Mutating a nanobody against a DUF5615 domain-containing protein

The target is a DUF5615 domain-containing protein from Hyphomicrobiales.

Target sequence: MNLDFLIDECLHRRLVDLAAARGHLAEHVVRLGLAGTPDGLIAGAAVGRGAVLVTNNRRDFRRIYARLPRHPGLAVIVPNGPLALQARLFEGLMIHLEDHAPADCLVEIDAAGAVTLEPWSAARSD

Starting nanobody, numbered sequentially along the chain: QVQLQESGGGLVQAGGSLRLSCAASGSLSSMIFAGWYRQAPGKQREFVAISNDEESGAAGSVKGRFTISRDNAKNTVYLQMNSLEPEDTAVYYCNVPYQGVNYWGQGTQVTVSA

Co-folded model of the target and the binder:
Amino acid sequence: MNLDFLIDECLHRRLVDLAAARGHLAEHVVRLGLAGTPDGLIAGAAVGRGAVLVTNNRRDFRRIYARLPRHPGLAVIVPNGPLALQARLFEGLMIHLEDHAPADCLVEIDAAGAVTLEPWSAARSD
Amino acid sequence: QVQLQESGGGLVQAGGSLRLSCAASGSLSSMIFAGWYRQAPGKQREFVAISNDEESGAAGSVKGRFTISRDNAKNTVYLQMNSLEPEDTAVYYCNVPYQGVNYWGQGTQVTVSA
């Protein structure tokens, strides 16, 4: 499936090119002029775009997304690292999400490339 | 259903100002996010500005010239557009995500003449 990503400023702008190479839409928050903008507004931009937000900042965005009844998905690249690591992990993330819809999910990829995709049911009663 | 109605567009000379309004009605209890987008002929829709309960921000291309604001009591979102340029000519759309759906207005035309 074709996805849309909004790449947070903690991650490299080149990730936009990687998404495009796989046939996805993407944009980086710096290109939108949103550098240094509070995380709540970054989340709003992603939701309004219908895009999966891709970030390294699990804690702050997890709290913001927990307040949303529905959302396009929050994807976290867990380790800090240089572009090469970010690119490898982001590609693994995209490959997984092409077969597993990210909407209403917290998606994480760790340093080993393992992807977890958890529905936001932990924030709501079953 | 949520309905969004934009108003305030029109023809203005470069350097001028306009204030757009977007009234939200229907089965809507609150606006967590509200935003403005625009689309020029032959181009994709682009982000202009976004607000939440506490904060607001604008795209780099309009930062310092455009300001989003809101009146939650009226479920209304505004876009104050100053120092308009011909490149700002577009149909402007209001967006309110609600309950997993992105609601859009029908748009209001802004035309900036040289």

Every structure and every effect on binding described here is predicted by computation, not measured.

Problem: Would N95->H, in CDR3, make the binder better?

Solution: Probably not; it looks worse. Binder N95 only grazes target G48, and histidine settles against it more fully. However, binder N102 loses its own contact with G48 and its hydrogen bond to the backbone of target V47. The ring may crowd out a more useful neighbour. The starting design remains the incumbent.

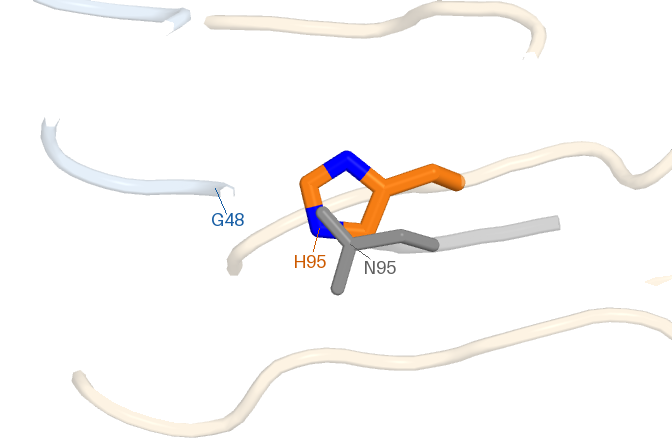
N95->H beside target G48, with the old side chain in gray, the new one in orange and target residues in blue. Throughout, dashed lines are the polar contacts of just the one model drawn; a bond that most other predictions lack is treated as absent in the text.

Problem: Would D53->E, in CDR2, likely compromise the binder's hold on the target?

Solution: Unlikely; the hold is predicted to tighten. Binder D53 brushes target R67, while the longer glutamate, with the same charge, finds no consistent partner on the target. The contacts do not explain the gain. This candidate becomes the incumbent.

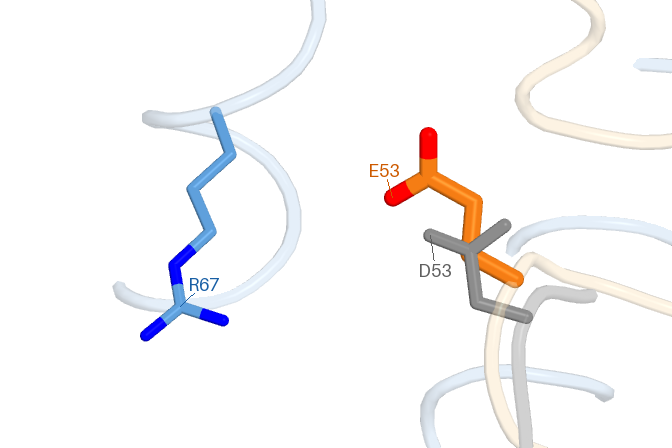
D53->E, shown with target R67.

Problem: Describe how the S56->H candidate, altered in CDR2, binds the target compared with the incumbent.

Solution: It is predicted to bind about as well. Serine and histidine alike only skim target L41, so the added ring seems to find little to grip. The incumbent keeps S56.

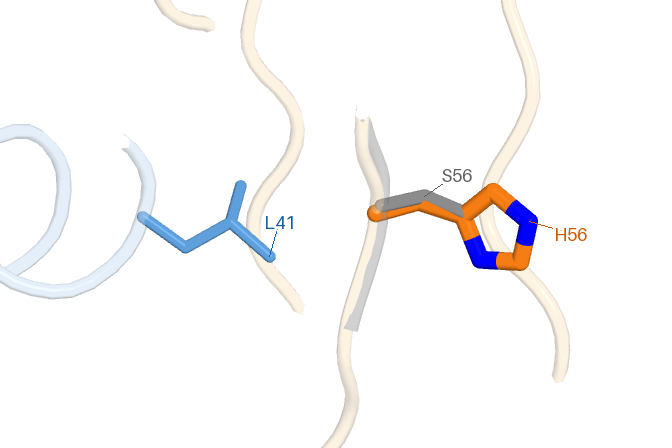
S56->H near target L41.

Problem: Verdict on F33->N, in CDR1?

Solution: Strongly detrimental, by prediction. Binder F33 lies against A43, G44 and V47 of a target helix and against L68 of a target loop. With asparagine, the binder cannot be placed reliably. A small polar amide is presumably a poor substitute for a broad ring on this nonpolar patch. F33 stays.

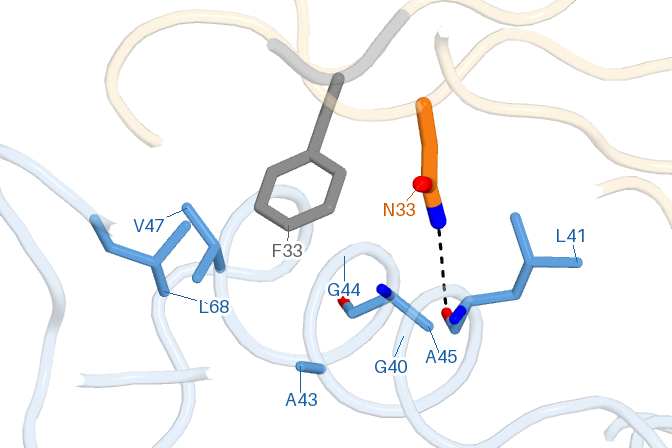
F33->N among target A43, G44, V47 and L68.

Problem: Relative to the incumbent, is the candidate with P97->V in CDR3 a tighter or a looser binder?

Solution: Much looser, as modelled. Proline and valine both rest against target V47, so the contacts do not account for the drop. Proline restricts the backbone, and it may hold CDR3 in a shape that suits the target. P97 is retained.

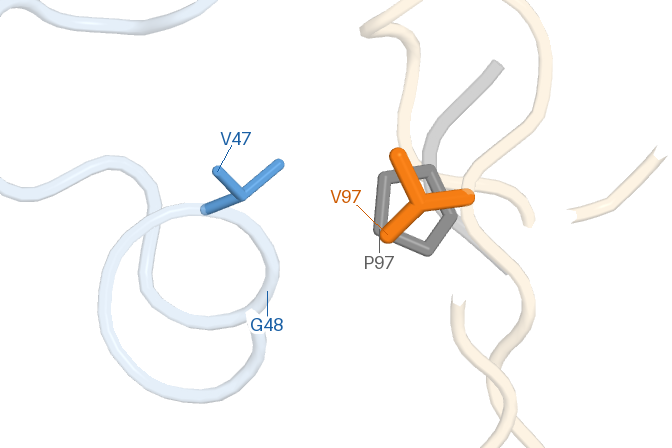
P97->V next to target V47 and G48.

Problem: After F33->G in CDR1 and G100->F in CDR3, does the binder bind more or less avidly?

Solution: Far less avidly, the prediction suggests. No dependable binding geometry emerges. Glycine removes the ring that covers target A43, G44, V47 and L68, while phenylalanine adds bulk where binder G100 only just reaches target R70. Losing F33 is a plausible cause, but this candidate cannot separate the mutations. Neither is kept.

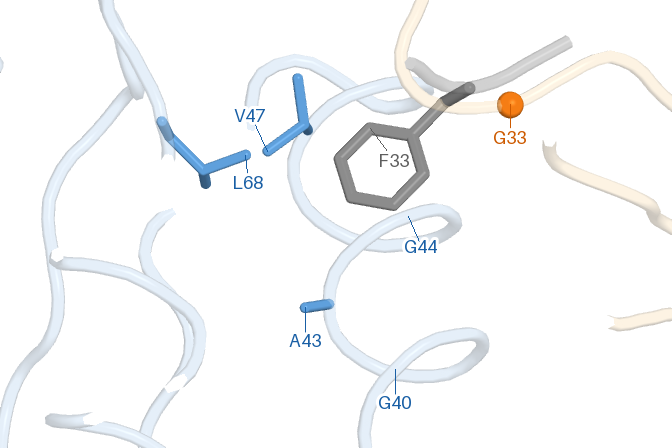
F33->G, shown with target A43, G44, V47 and L68.

Problem: Would I50->W in CDR2, together with N102->D in CDR3, make the binder better?

Solution: Probably not; it looks far worse. In the incumbent, binder I50 fits against target L41 and G44, and binder N102 hydrogen-bonds to the backbone of target V47 and G48. The candidate's placement is uncertain. Tryptophan may be too large to sit against the helix, and aspartate lacks the amide hydrogens that can bond to backbone carbonyls. Either could be responsible, and the incumbent stands.

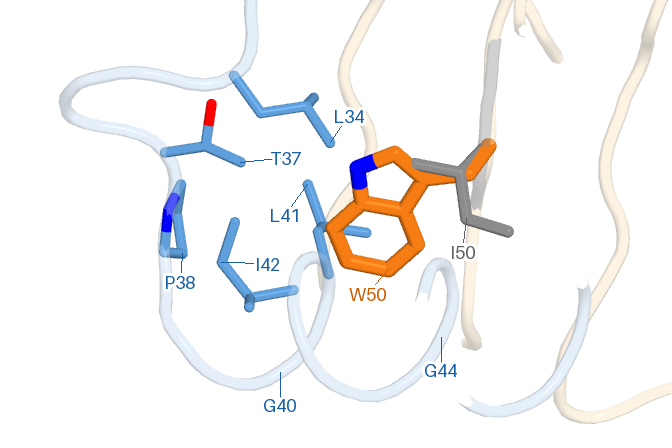
I50->W overlaid on the earlier design's pose, near target L41 and G44.

Problem: Would E55->R in CDR2, with G100->R in CDR3, likely compromise the binder's hold?

Solution: Yes, the hold is expected to weaken. Binder R55 touches target P38 and L41, as the glutamate does. Binder R100 goes well beyond glycine's faint contact with target R70, lying along R70, H71 and A103 and forming a salt bridge with D104. It also brings its positive charge close to that of R70. Repulsion may outweigh the new contacts, although the charge reversal at binder position 55 could contribute too. Both mutations are dropped.

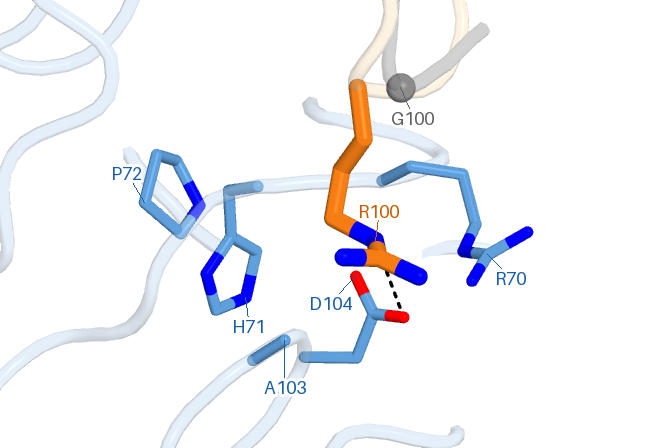
G100->R beside target R70, H71, A103 and D104.

Problem: Describe how the N102->Y candidate, altered in CDR3, binds compared with the incumbent.

Solution: It is predicted to bind much more weakly. Tyrosine leans on target V47 and G50 but gives up asparagine's hydrogen bonds to the V47 and G48 backbone. Near the end of a helix, backbone carbonyls often lack partners, which would explain why a compact amide suits this spot better than a ring. N102 stays.

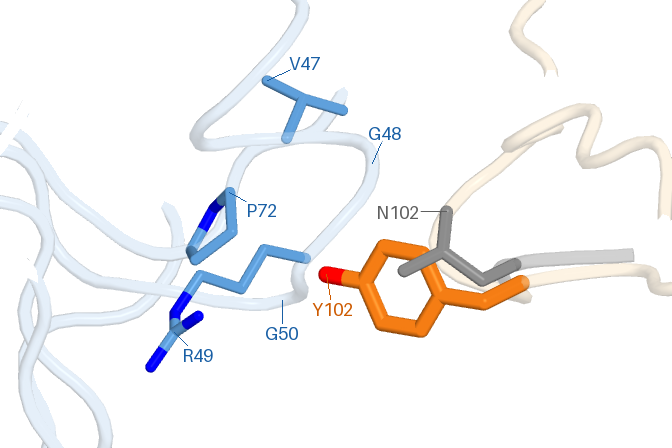
N102->Y near target V47, G48 and G50.

Problem: Verdict on I32->W in CDR1 combined with G100->Q in CDR3?

Solution: Predicted to be highly detrimental. In the incumbent, binder I32 meets target P69, and binder G100 sits at the fringe of target R70. The candidate has no trustworthy docked arrangement. Both mutations add bulk beside the same target loop, which may lack room, but the fault cannot be assigned to either. The incumbent is unchanged.

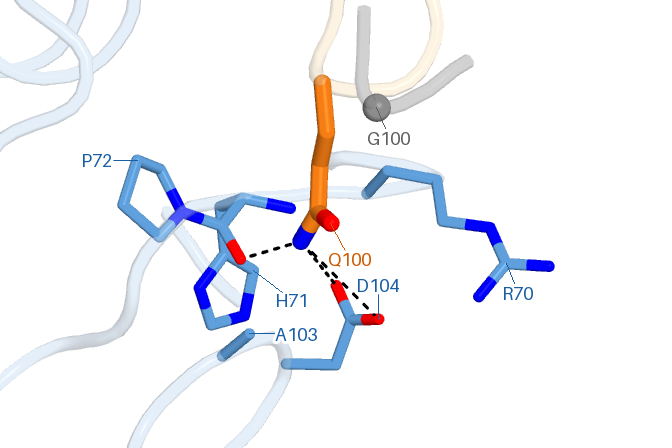
G100->Q, shown with target R70, H71 and D104.

Problem: Relative to the incumbent, is the candidate with E55->T and G57->D, both in CDR2, a tighter or a looser binder?

Solution: Tighter, as modelled. The shorter threonine keeps glutamate's contact with target L41 and lets go of P38. Binder G57 hardly meets target L41, whereas D57 nestles against target L34 and T37 and hydrogen-bonds to T37. This new attachment to a target loop is an appealing explanation, though neither mutation is tested alone. Both join D53->E in the new incumbent.

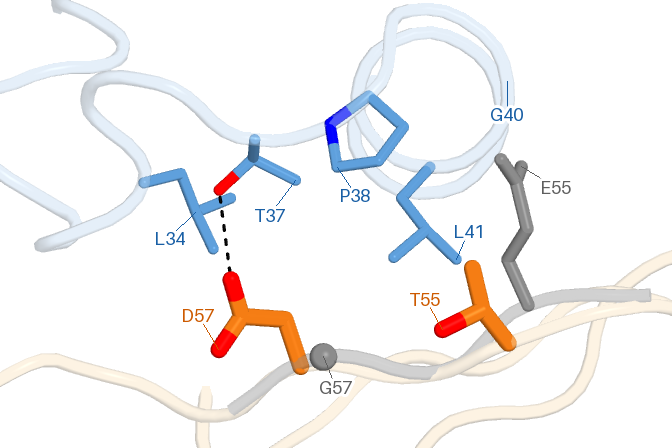
E55->T and G57->D beside target L34, T37, P38 and L41.

Problem: After P97->V and N102->E, both in CDR3, does the binder bind more or less avidly?

Solution: Much less avidly, the modelling indicates. Binder P97 normally rests on target V47 while binder N102 bonds to the V47 and G48 backbone, but this candidate yields no credible complex. P97->V is already unfavorable alone, so glutamate's share is unknown, although its carboxylate would be a poor partner for carbonyls. Neither mutation is carried forward.

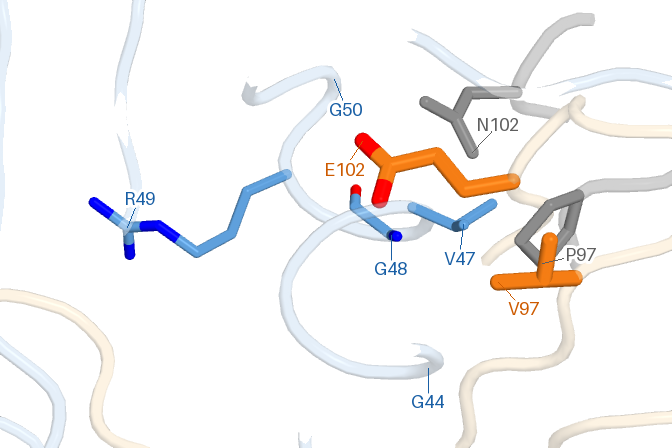
N102->E and P97->V around target V47 and G48.

Problem: Would D57->F in CDR2, with N102->Q in CDR3, make the binder better?

Solution: Probably not; it looks worse. Binder F57 lies over target G36, T37 and P38, losing aspartate's contact with L34 and its hydrogen bond to T37. Binder Q102 still bonds to the backbone of target V47 and touches G48 and G50, but the backbone bond to G48 now comes from binder N95.

Elsewhere, binder I32 shifts from target L68 to P69, binder I50 gains contact with target A45, and binder K63 loses its hydrogen bond to the backbone of target G33. The lost polar contacts may outweigh the added packing, with neither mutation singled out. D57 and N102 remain.

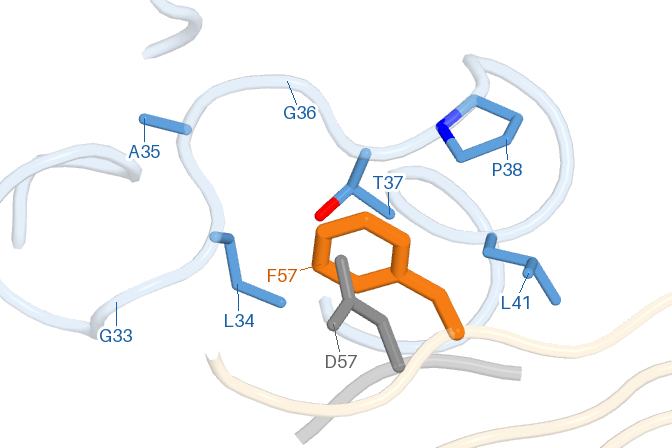
D57->F near target L34, G36, T37 and P38.

Problem: Would F33->V in CDR1, with S51->Y in CDR2, likely compromise the binder's hold?

Solution: Yes, and the predicted loss is large. How the candidate would sit on the target is unresolved. Valine probably cannot span target A43, G44, V47 and L68 as phenylalanine does, and tyrosine adds a large ring where binder S51 scarcely reaches target L41. Their effects cannot be separated, and both are discarded.

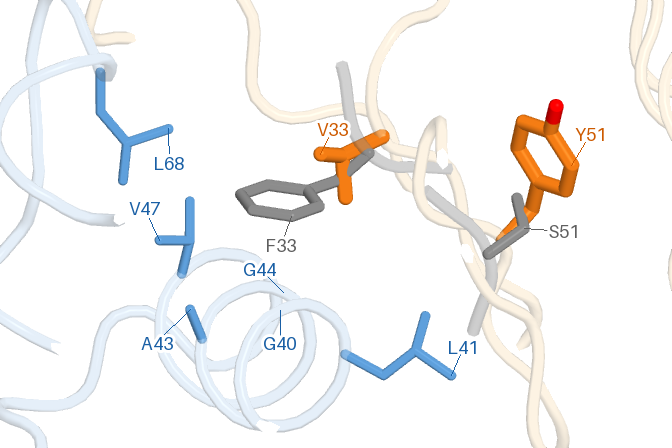
F33->V and S51->Y overlaid on the earlier design's pose, with target L41, G44, V47 and L68.

Problem: Describe how F33->N, now made in the incumbent carrying T55 and D57, affects binding.

Solution: The candidate is predicted to bind far more weakly. The ring's contacts with target A43, G44, V47 and L68 again give way to an uncertain placement. The revised CDR2 apparently cannot compensate, so F33 stays.

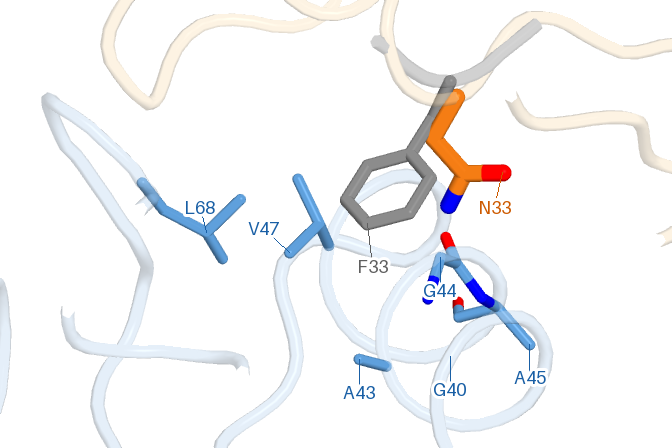
F33->N overlaid on the earlier design's pose, among target A43, G44, V47 and L68.

Problem: Verdict on F33->I, in CDR1?

Solution: Severely detrimental, by prediction. Isoleucine is nonpolar, yet it too leaves the binder without a reliable position. Hydrophobicity alone thus seems insufficient for target A43, G44, V47 and L68. The flat ring of F33 probably matters, lying close to the helix where G44 has no side chain. The incumbent stands.

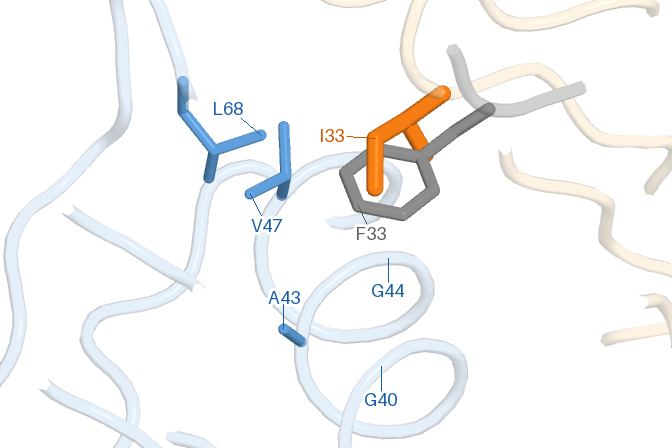
F33->I among target A43, G44, V47 and L68.

The best design overall carries D53->E, E55->T and G57->D. It is predicted to be far better than the starting nanobody, and its interface is modelled with confidence.

Final sequence: QVQLQESGGGLVQAGGSLRLSCAASGSLSSMIFAGWYRQAPGKQREFVAISNEETSDAAGSVKGRFTISRDNAKNTVYLQMNSLEPEDTAVYYCNVPYQGVNYWGQGTQVTVSA

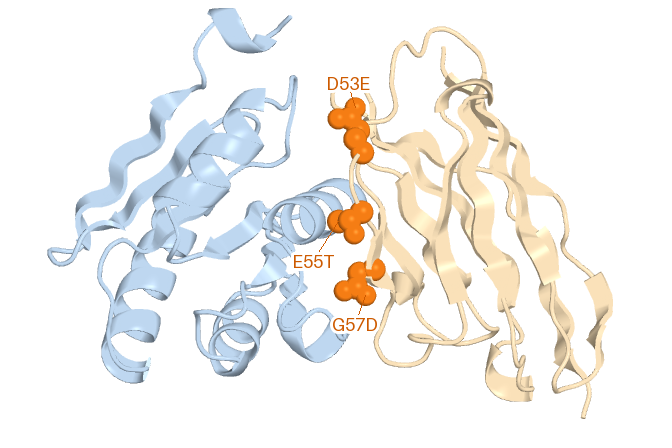
The whole final complex, with the target in pale blue, the binder in pale orange and the side chains that differ from the start as orange spheres.

The predictions favor a binder that covers the target's nonpolar helix face and hydrogen-bonds around its edges. At binder position 33, they favor phenylalanine over target A43, G44, V47 and L68. In CDR3, they favor rigid proline at 97 against target V47 and asparagine at 102, whose amide reaches the V47 and G48 backbone. In CDR2, they favor threonine at 55 on target L41 paired with aspartate at 57 bonding to target T37, plus glutamate at 53 for reasons the contacts leave open.

Other binder residues support this arrangement, though none is tested alone: I32 on target L68, F47 on L32 and L34, I50 on L41 and G44, N52 on L41, and K63 bonding to the G33 backbone.

The predictions disfavor smaller or polar replacements for binder F33, valine at 97, and rings at 95 or 102 that disrupt the backbone hydrogen bonds. Bulk at 32, 50, 51, 57 or 100, acids at 102, and positive charge near target R70 are also suspect, but that evidence comes only from paired mutations.